The starting design is a 122-residue nanobody set against the cold-shock DNA-binding domain-containing protein CspA from Nitrososphaerota. All structures and outcomes here come from a structural model and are plausible predictions that no experiment has checked.

Target sequence: MPNFCMILSLYAQLMVYTWCFLRNFNMETGTVKWFNQRKGFGFIEREGEAKDLFVHQTEVEGNIRDGDKVEFDIGESEKGPNATKVKRVE

Starting binder: QVQLQESGGGLVQAGGSLRLSCAASGNTSGILYMGWYRQAPGKERELVAGINSAGSIEYADSVKGRFTISRDNAKNTVYLQMNSLKPEDTAVYYCAVDVLLAGPDQGYYEYWGQGTQVTVSS

The predicted pose of the binder on its target:
């Protein structure tokens, strides 16, 4: 009984660590490739990714410009993945 | 693909009015921005007015108060009402759209109309 309870507790701890790691890993970083302030959209490039990630002004917290480093979540839309909760990190 | 059909250009006296139309057809579901641009002989093409998918509107300073952009989303058509026209407004006017396409052709694209002449005589 005690050894069985310890094994379940370790498994629960591993599940918590995995869940916390996955939550934190969902937050991504990238560089604004371009953002057209007038039109209200742009693209973020990410290291190791062939396709740039679309960002709409409604998902931007504050302001971003070409070359800014940003953090964001990955969202899904009818047109494919997009950046959400985008904000400048520097 | 998106195809654009401009209409409404022509010759008008100074102080007059014209209404341009630009109808988008084809794969229009991903349109992000629709705009009117103009190019006079010997000059660079410049933005005249634009409207994004959220309804935000921008005008060039030279046309503010005289030109009005509007959109009919059901027809995927953008309009440019040009009032108090001046000889300086003489140019070829182009409609353009920015589109984000999904599926096998996923990507960002710009499509342009062939242009319509507007001539304002004094």
């Amino acid at each position: 009984m005690p050894n069985f309870c310890m094994i379940l507790s370790l498994y629960a701890q591993l599940m918590v660590y995995t869940w916390c790691f996955l939550r934190n890993f969902n937050m991504e970083t990238g560089t604004v490739k371009w953002f057209n302030q007038r039109k209200g959209f742009g693209f973020i490039e990410r290291e190791g990714e062939a396709k740039d990630l679309f960002v709409h002004q409604t998902e931007v917290e504050g302001n971003i410009r070409d070359g800014d480093k940003v953090e964001f979540d990955i969202g899904e839309s009818e047109k494919g993945p997009n950046a959400t909760k985008v904000k400048r990190v520097e | 693909q998106v195809q654009l059909q401009e209409s409404g250009g022509g010759l008008v006296q100074a102080g007059g009015s014209l209404r341009l139309s630009c109808a988008a057809s084809g794969n229009t579901s991903g349109i992000l921005y629709m705009g009117w641009y103009r190019q006079a002989p010997g000059k660079e093409r410049e933005l005249v007015a634009g409207i994004n998918s959220a309804g935000s509107i921008e005008y060039a300073d030279s046309v503010k108060g005289r030109f009005t952009i509007s959109r009919d989303n059901a027809k995927n058509t953008v309009y440019l009402q040009m009032n108090s026209l001046k000889p300086e407004d003489t140019a070829v006017y182009y409609c353009a759209v920015d589109v984000l396409l999904a599926g096998p052709d996923q990507g960002y694209y710009e499509y342009w109309g062939q242009g319509t002449q507007v001539t304002v005589s004094s």

Residues are numbered sequentially along each chain, not by an antibody scheme. The target offers an aromatic patch flanked by positively charged loops. Binder Leu32, in CDR1, rests on target Phe41 and Phe54. From CDR3, binder Leu100 meets target Phe54 and Lys79, while binder Tyr108 covers target Trp34, Phe41 and Phe43. Binder Glu58 and Asp98 form salt bridges with target Arg38 and Lys39, respectively.

Each trial makes one or two swaps in the parent, meaning the best binder so far.

Q: Is the variant with glutamine in place of Ala102 likely to gain or lose affinity?

A: Likely neither; predicted affinity holds. In CDR3, glutamine keeps alanine's contact with target Lys79 and adds a hydrogen bond to its backbone. However, binder Gln106 loses its own bond to that backbone and binder Leu100 leaves the lysine, so the changes may cancel. The parent stays.

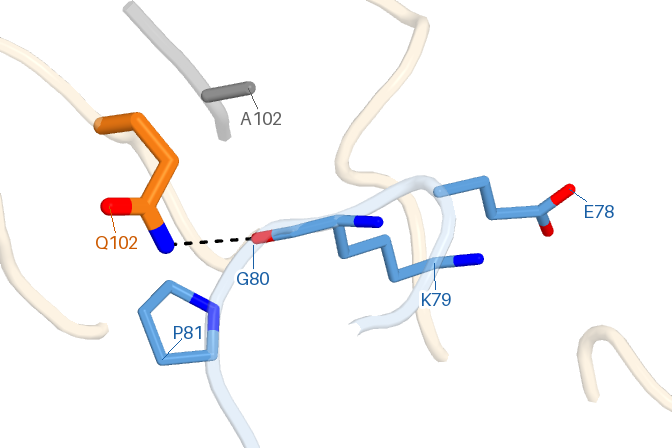
Glutamine (orange) in place of Ala102 (gray), with target Glu78, Lys79, Gly80 and Pro81 (blue). These views use one predicted model apiece and draw its polar contacts as dashes; a bond that most other predictions lack is treated as absent in the text.

Q: With threonine in place of Ser53, in which direction does binding move, if any?

A: No real change is predicted. This CDR2 serine only grazes target His56, and threonine finds no lasting contact, so little appears to be at stake. The swap is not kept.

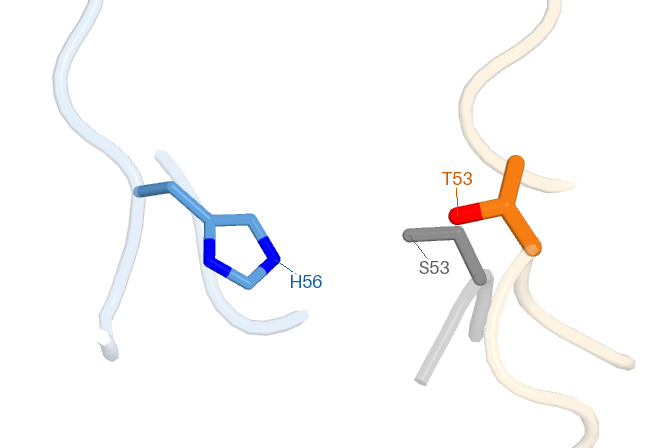
Threonine in place of Ser53, with target His56.

Q: Would isoleucine in place of Glu58, with tyrosine in place of Leu100, leave binding unaffected?

A: No, predicted binding drops, and the variant cannot be placed reliably on the target. Isoleucine removes the CDR2 charge that pairs with target Arg38, while tyrosine may be too bulky for leucine's spot against target Phe54 and Lys79. Either could be responsible, and both are discarded.

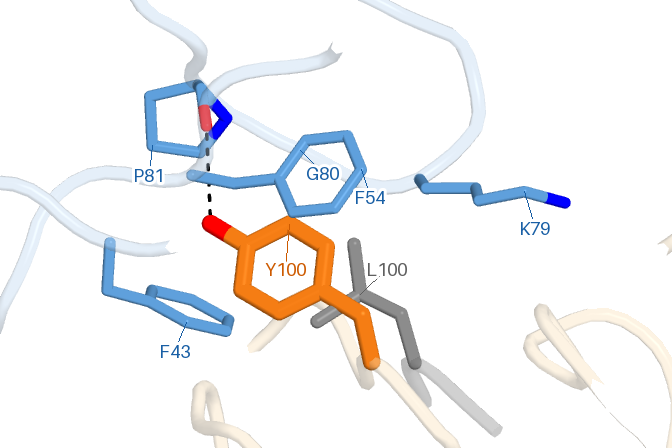
Tyrosine in place of Leu100, with target Phe43, Phe54 and Lys79 to Pro81.

Q: Does valine in place of Leu32 improve, impair or maintain binding?

A: It is predicted to impair binding, so leucine stays. Valine is also hydrophobic, but it is shorter and branches nearer the backbone, and may not reach target Phe41 and Phe54. No dependable pose is available to confirm this.

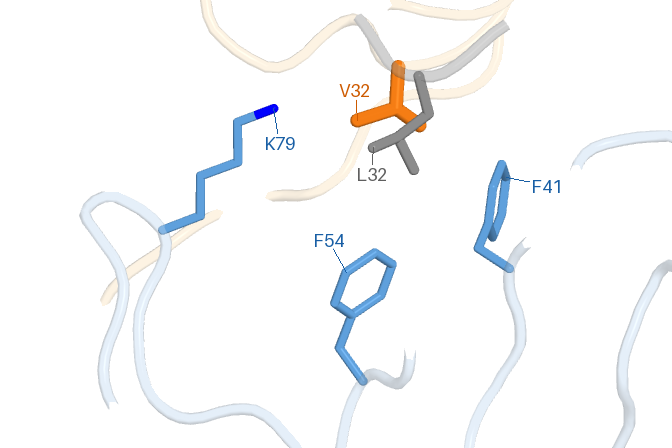
Valine in place of Leu32, with target Phe41, Phe54 and Lys79.

Q: Is affinity gained or lost with phenylalanine in place of both Ser29 and Leu32?

A: A large loss is predicted, with no settled pose, and the pair is dropped. In the parent's CDR1, Ser29 merely brushes target Lys79, whereas Leu32 sits on the aromatic patch. Crowding at that patch is plausible, though this trial cannot separate the swaps.

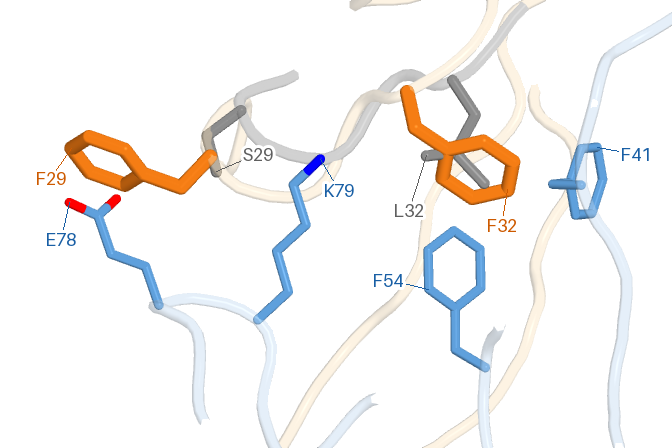
Phenylalanine in place of Ser29 and Leu32, with target Phe41, Phe54, Glu78 and Lys79.

Q: Which way does binding go with threonine in place of Asn52 and arginine in place of Tyr108?

A: Sharply downward in the prediction, with the binder's placement uncertain. Binder Asn52, in CDR2, only skims target Lys39 and Gln57. Arginine replaces a ring lying on target Trp34, Phe41 and Phe43, and brings positive charge to a site already rich in it. That may be the greater cost, but neither swap is tested alone. The parent stands.

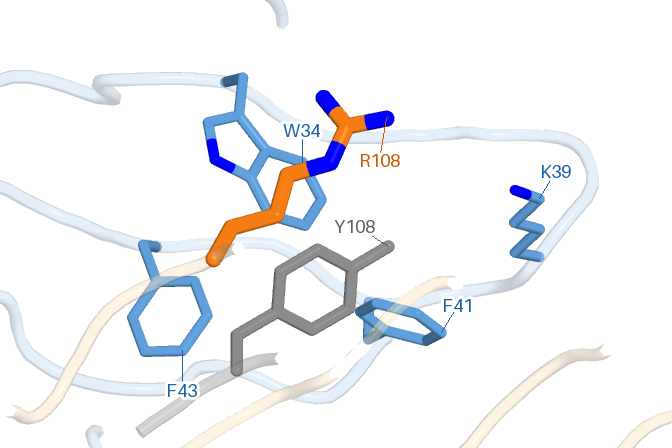
Arginine in place of Tyr108, with target Trp34, Lys39, Phe41 and Phe43.

Q: Is it true that valine in place of Ala54, with serine in place of Ala102, leaves binding unaffected?

A: No, predicted binding rises, and this variant becomes the parent. In CDR2, valine lightly touches target His56, Gln57 and Thr58, where alanine has no stable contact. Its neighbour, binder Ser53, gains a hydrogen bond to target His56, and binder Ser102 still leans on target Lys79. Valine may help position CDR2, although the gain belongs to the pair.

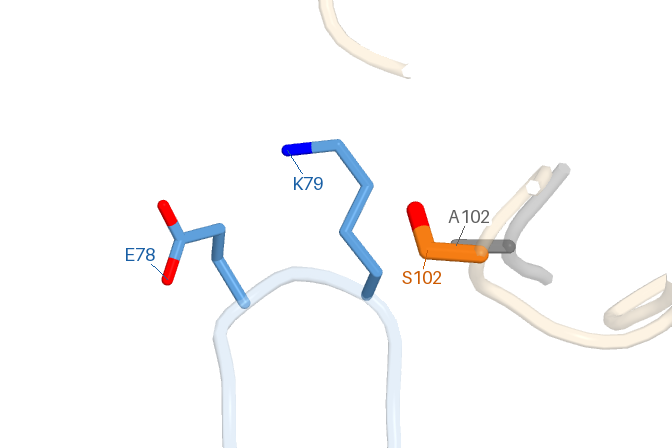
Serine in place of Ala102, with target Glu78 and Lys79.

Q: Do alanine in place of Ser53 and proline in place of Ser102 improve, impair or maintain binding?

A: They are expected to impair it severely, and neither is kept. Alanine lacks the hydroxyl that bonds to target His56. Proline still touches target Lys79 but may constrain CDR3. Binder Tyr33 and Leu47 pick up contacts with target Arg38, and the backbone of binder Pro104 bonds to target Lys51, apparently without compensating.

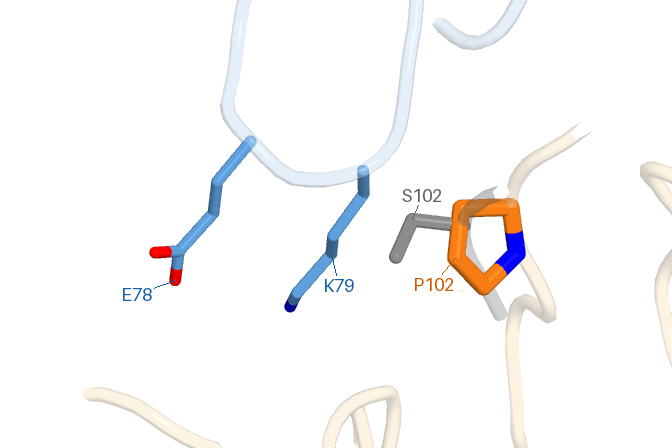
Proline in place of Ser102, with target Glu78 and Lys79.

Q: Should tryptophan in place of Leu32, with leucine in place of Ser102, gain or lose affinity?

A: The variant loses a great deal of predicted affinity and yields no trustworthy pose. Tryptophan may overfill the space against target Phe41 and Phe54, though the larger side chain beside target Lys79 could also contribute. The parent is unchanged.

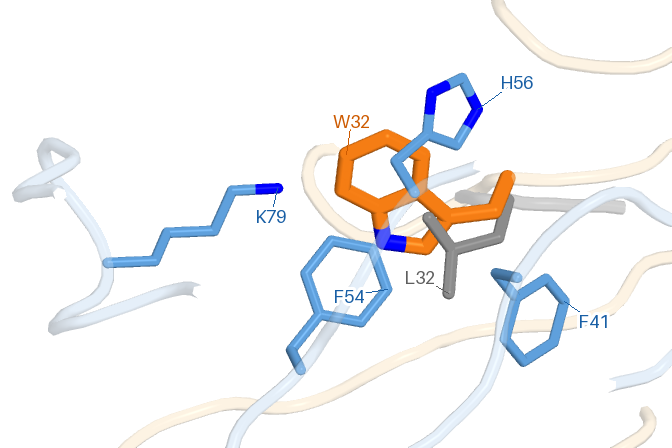
Tryptophan in place of Leu32, with target Phe41, Phe54, His56 and Lys79.

Q: In which direction does glutamine in place of Ser102 move binding?

A: Downward, as modelled, so serine stays. Glutamine lies against target Lys79 and Gly80 and bonds to the lysine's backbone, while binder Leu32 and Tyr33 also gain contacts. Yet binder Ser53 loses its hydrogen bond to target His56. This may explain why glutamine is tolerated in the starting design, which has no such bond to lose.

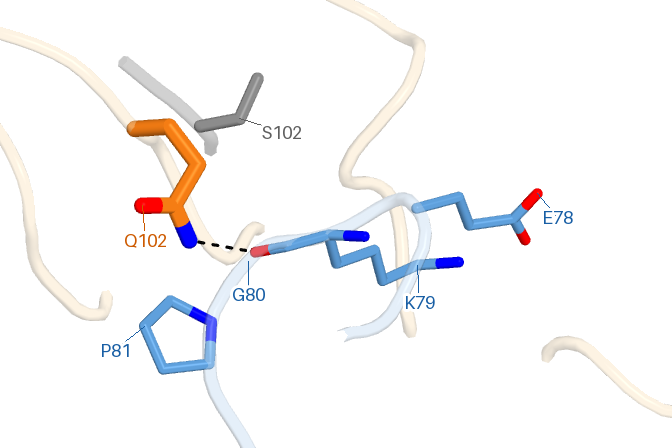
Glutamine in place of Ser102, with target Glu78 to Pro81.

Q: Would aspartate in place of Glu58 and alanine in place of Ser102 leave binding unaffected?

A: Yes, predicted binding is essentially unaffected, and the parent is retained. The shorter aspartate still touches target Arg38 but loses the salt bridge, and alanine keeps the contact with target Lys79. The bridge therefore seems dispensable, at least while an acidic side chain remains nearby.

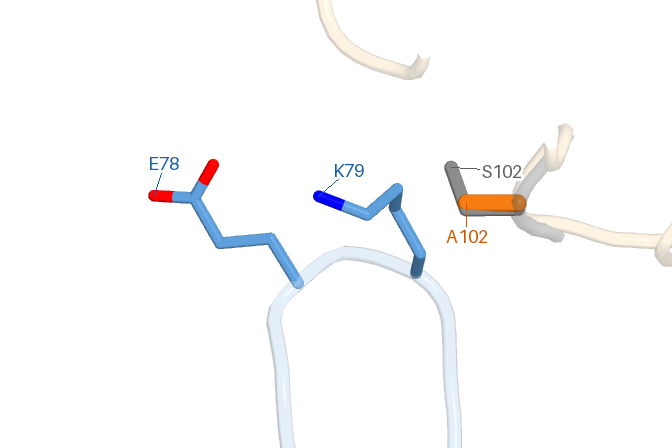
Alanine in place of Ser102, with target Glu78 and Lys79.

Q: Is binding improved, impaired or maintained by tyrosine in place of Ser53 and arginine in place of Ser102?

A: Impaired, by prediction, and both are set aside. Tyrosine rests on target His56 and Lys79 but gives up serine's hydrogen bond. Arginine bonds to the backbone of target Lys79 and touches target Gly80, while binder Leu100 loses contact with that lysine. New contacts from binder Ser29, Tyr33 and Leu47 do not seem to repay these losses.

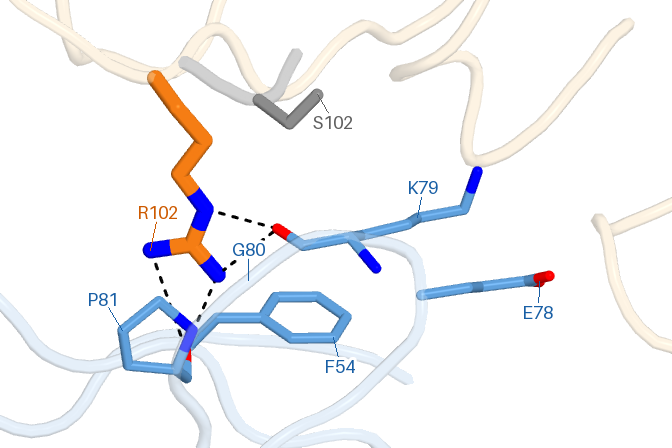
Arginine in place of Ser102, with target Phe54 and Glu78 to Pro81.

Q: Is the variant with tryptophan in place of Tyr33 likely to gain or lose affinity?

A: It is predicted to lose affinity, so tyrosine remains in CDR1. Both rings lie against target Lys39, and the contacts do not explain the difference.

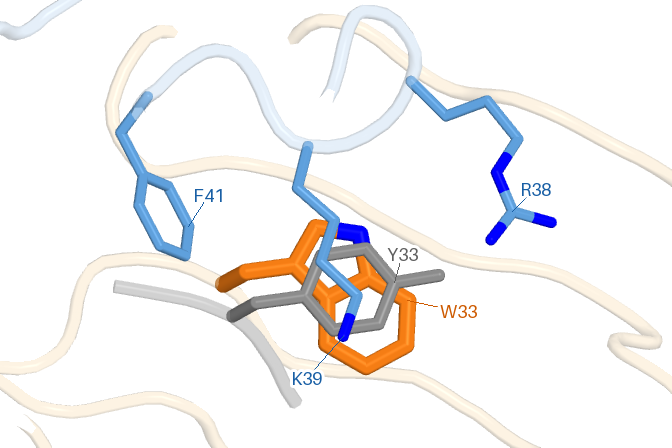
Tryptophan in place of Tyr33, with target Arg38, Lys39 and Phe41.

Q: Which way does binding shift with only phenylalanine in place of Leu32?

A: Steeply downward in the model, with no reliable placement. This swap is thus damaging even without a change at binder Ser29. Aromatic partners do not guarantee a good fit for another ring: target Phe41 and Phe54 seem to suit the size and shape of leucine, which stays.

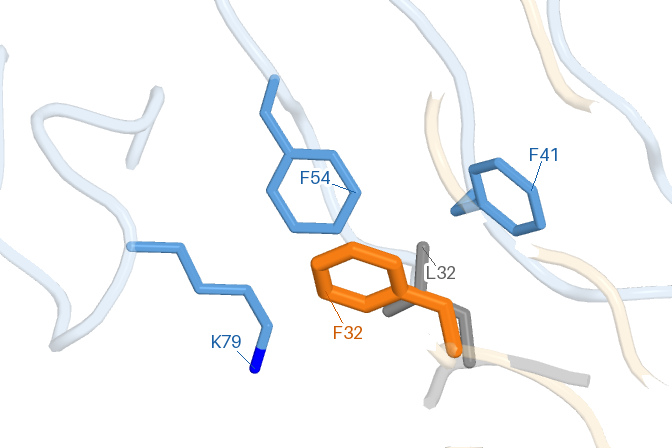
Phenylalanine in place of Leu32, with target Phe41, Phe54 and Lys79.

Q: Is it true that asparagine in place of Ser29 and alanine in place of Ser102 leave binding unaffected?

A: Yes, computed binding is about the same, and the parent carries on. Asparagine grazes target Lys79 just as serine does, and alanine preserves the contact from position 102. This second harmless return to alanine suggests that binder Val54 matters more to the earlier gain, although each return comes with another swap.

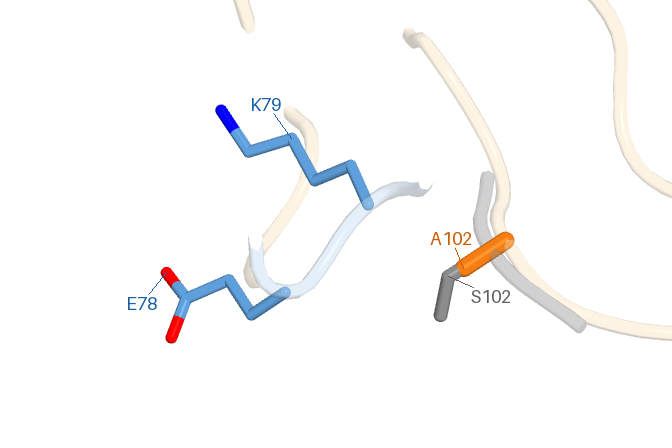
Alanine in place of Ser102, with target Glu78 and Lys79.

Q: Do leucine in place of Asp98 and lysine in place of Ser102 improve, impair or maintain binding?

A: They are predicted to impair it greatly, and no convincing pose emerges. Binder Asp98, in CDR3, touches target Phe41 and pairs with the charge of target Lys39, a pairing leucine cannot make. The new lysine may also repel target Lys79. The two effects cannot be separated, and both swaps are dropped.

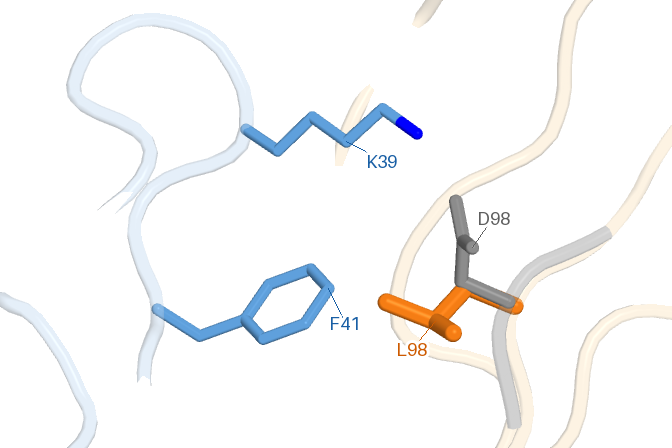
Leucine in place of Asp98, laid onto the parent's pose, with target Lys39 and Phe41.

Q: Is affinity gained or lost with alanine in place of Ser29 and glutamate in place of Tyr33?

A: A heavy loss is expected, with the pose unresolved, so the parent stays. Binder Ser29 has only a glancing contact with target Lys79, while binder Tyr33 lies along target Lys39. Glutamate offers that lysine an opposite charge, but losing the ring's broad surface may cost more. A contribution from alanine cannot be excluded.

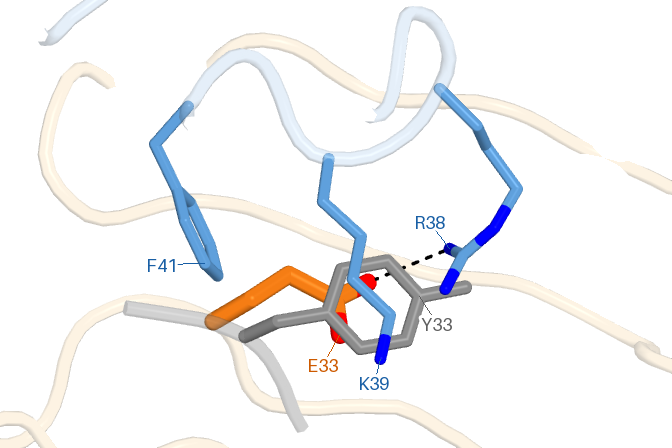
Glutamate in place of Tyr33, with target Arg38, Lys39 and Phe41.

Q: With valine in place of Tyr108, in which direction does binding move, if any?

A: Upward: predicted binding improves, and the swap is kept. Valine gives up target Trp34, retains target Phe41 and Phe43, and adds target Phe54. The backbone of binder Pro104 gains a hydrogen bond to target Lys51, and binder Gln106 gains one to the backbone of target Pro81. A compact hydrophobic side chain may let CDR3 settle more closely onto the patch.

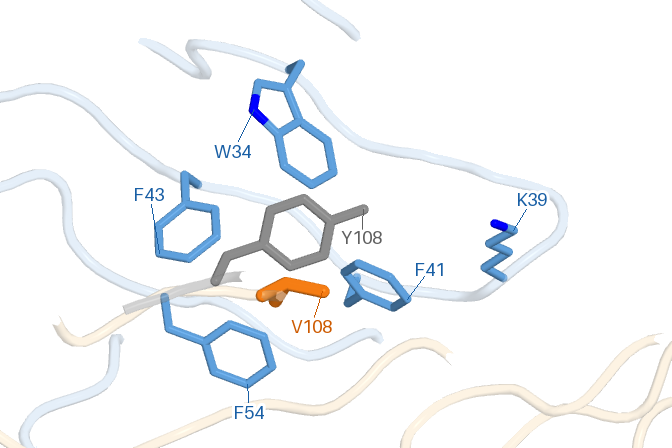
Valine in place of Tyr108, with target Trp34, Lys39, Phe41, Phe43 and Phe54.

The best design overall carries valine in place of Ala54, serine in place of Ala102 and valine in place of Tyr108. It is predicted to bind far better than the starting design, and its interface is modelled with confidence.

Final binder: QVQLQESGGGLVQAGGSLRLSCAASGNTSGILYMGWYRQAPGKERELVAGINSVGSIEYADSVKGRFTISRDNAKNTVYLQMNSLKPEDTAVYYCAVDVLLSGPDQGVYEYWGQGTQVTVSS

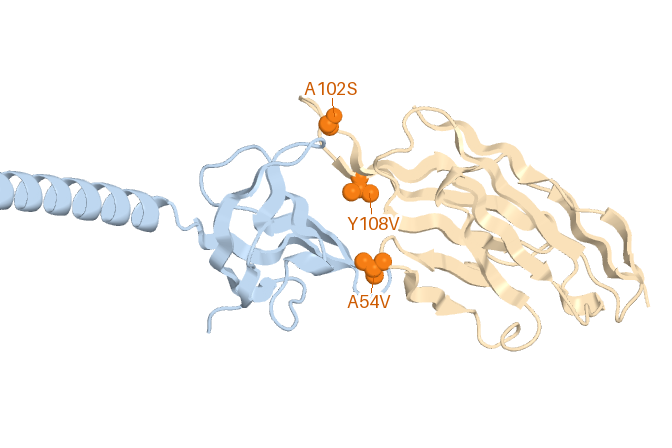
The whole final complex, with the target pale blue, the binder pale orange and the side chains that differ from the start as orange spheres.

The predictions favor a binder that covers target Phe41, Phe43 and Phe54 with well-fitted aliphatic side chains, here leucine at 32 and 100 and valine at 108. Binder position 32 looks especially demanding, since valine fares worse and phenylalanine far worse.

Around this core, they favor binder Asp98 and Tyr33 against target Lys39, and either glutamate or aspartate at binder position 58 beside target Arg38. They also favor binder Ser53, with Val54 next to it, bonding to target His56. Variants seen to lose that bond fare worse despite gaining contacts elsewhere. At binder position 102, a small serine or alanine is enough to meet target Lys79.

The predictions argue against rings at binder position 32 and tryptophan at 33. Less directly, because the evidence comes from paired swaps, they discourage removing the acids at 58 and 98 or the ring at 33, and placing tyrosine at 100, proline at 102, or positive charge at 102 or 108.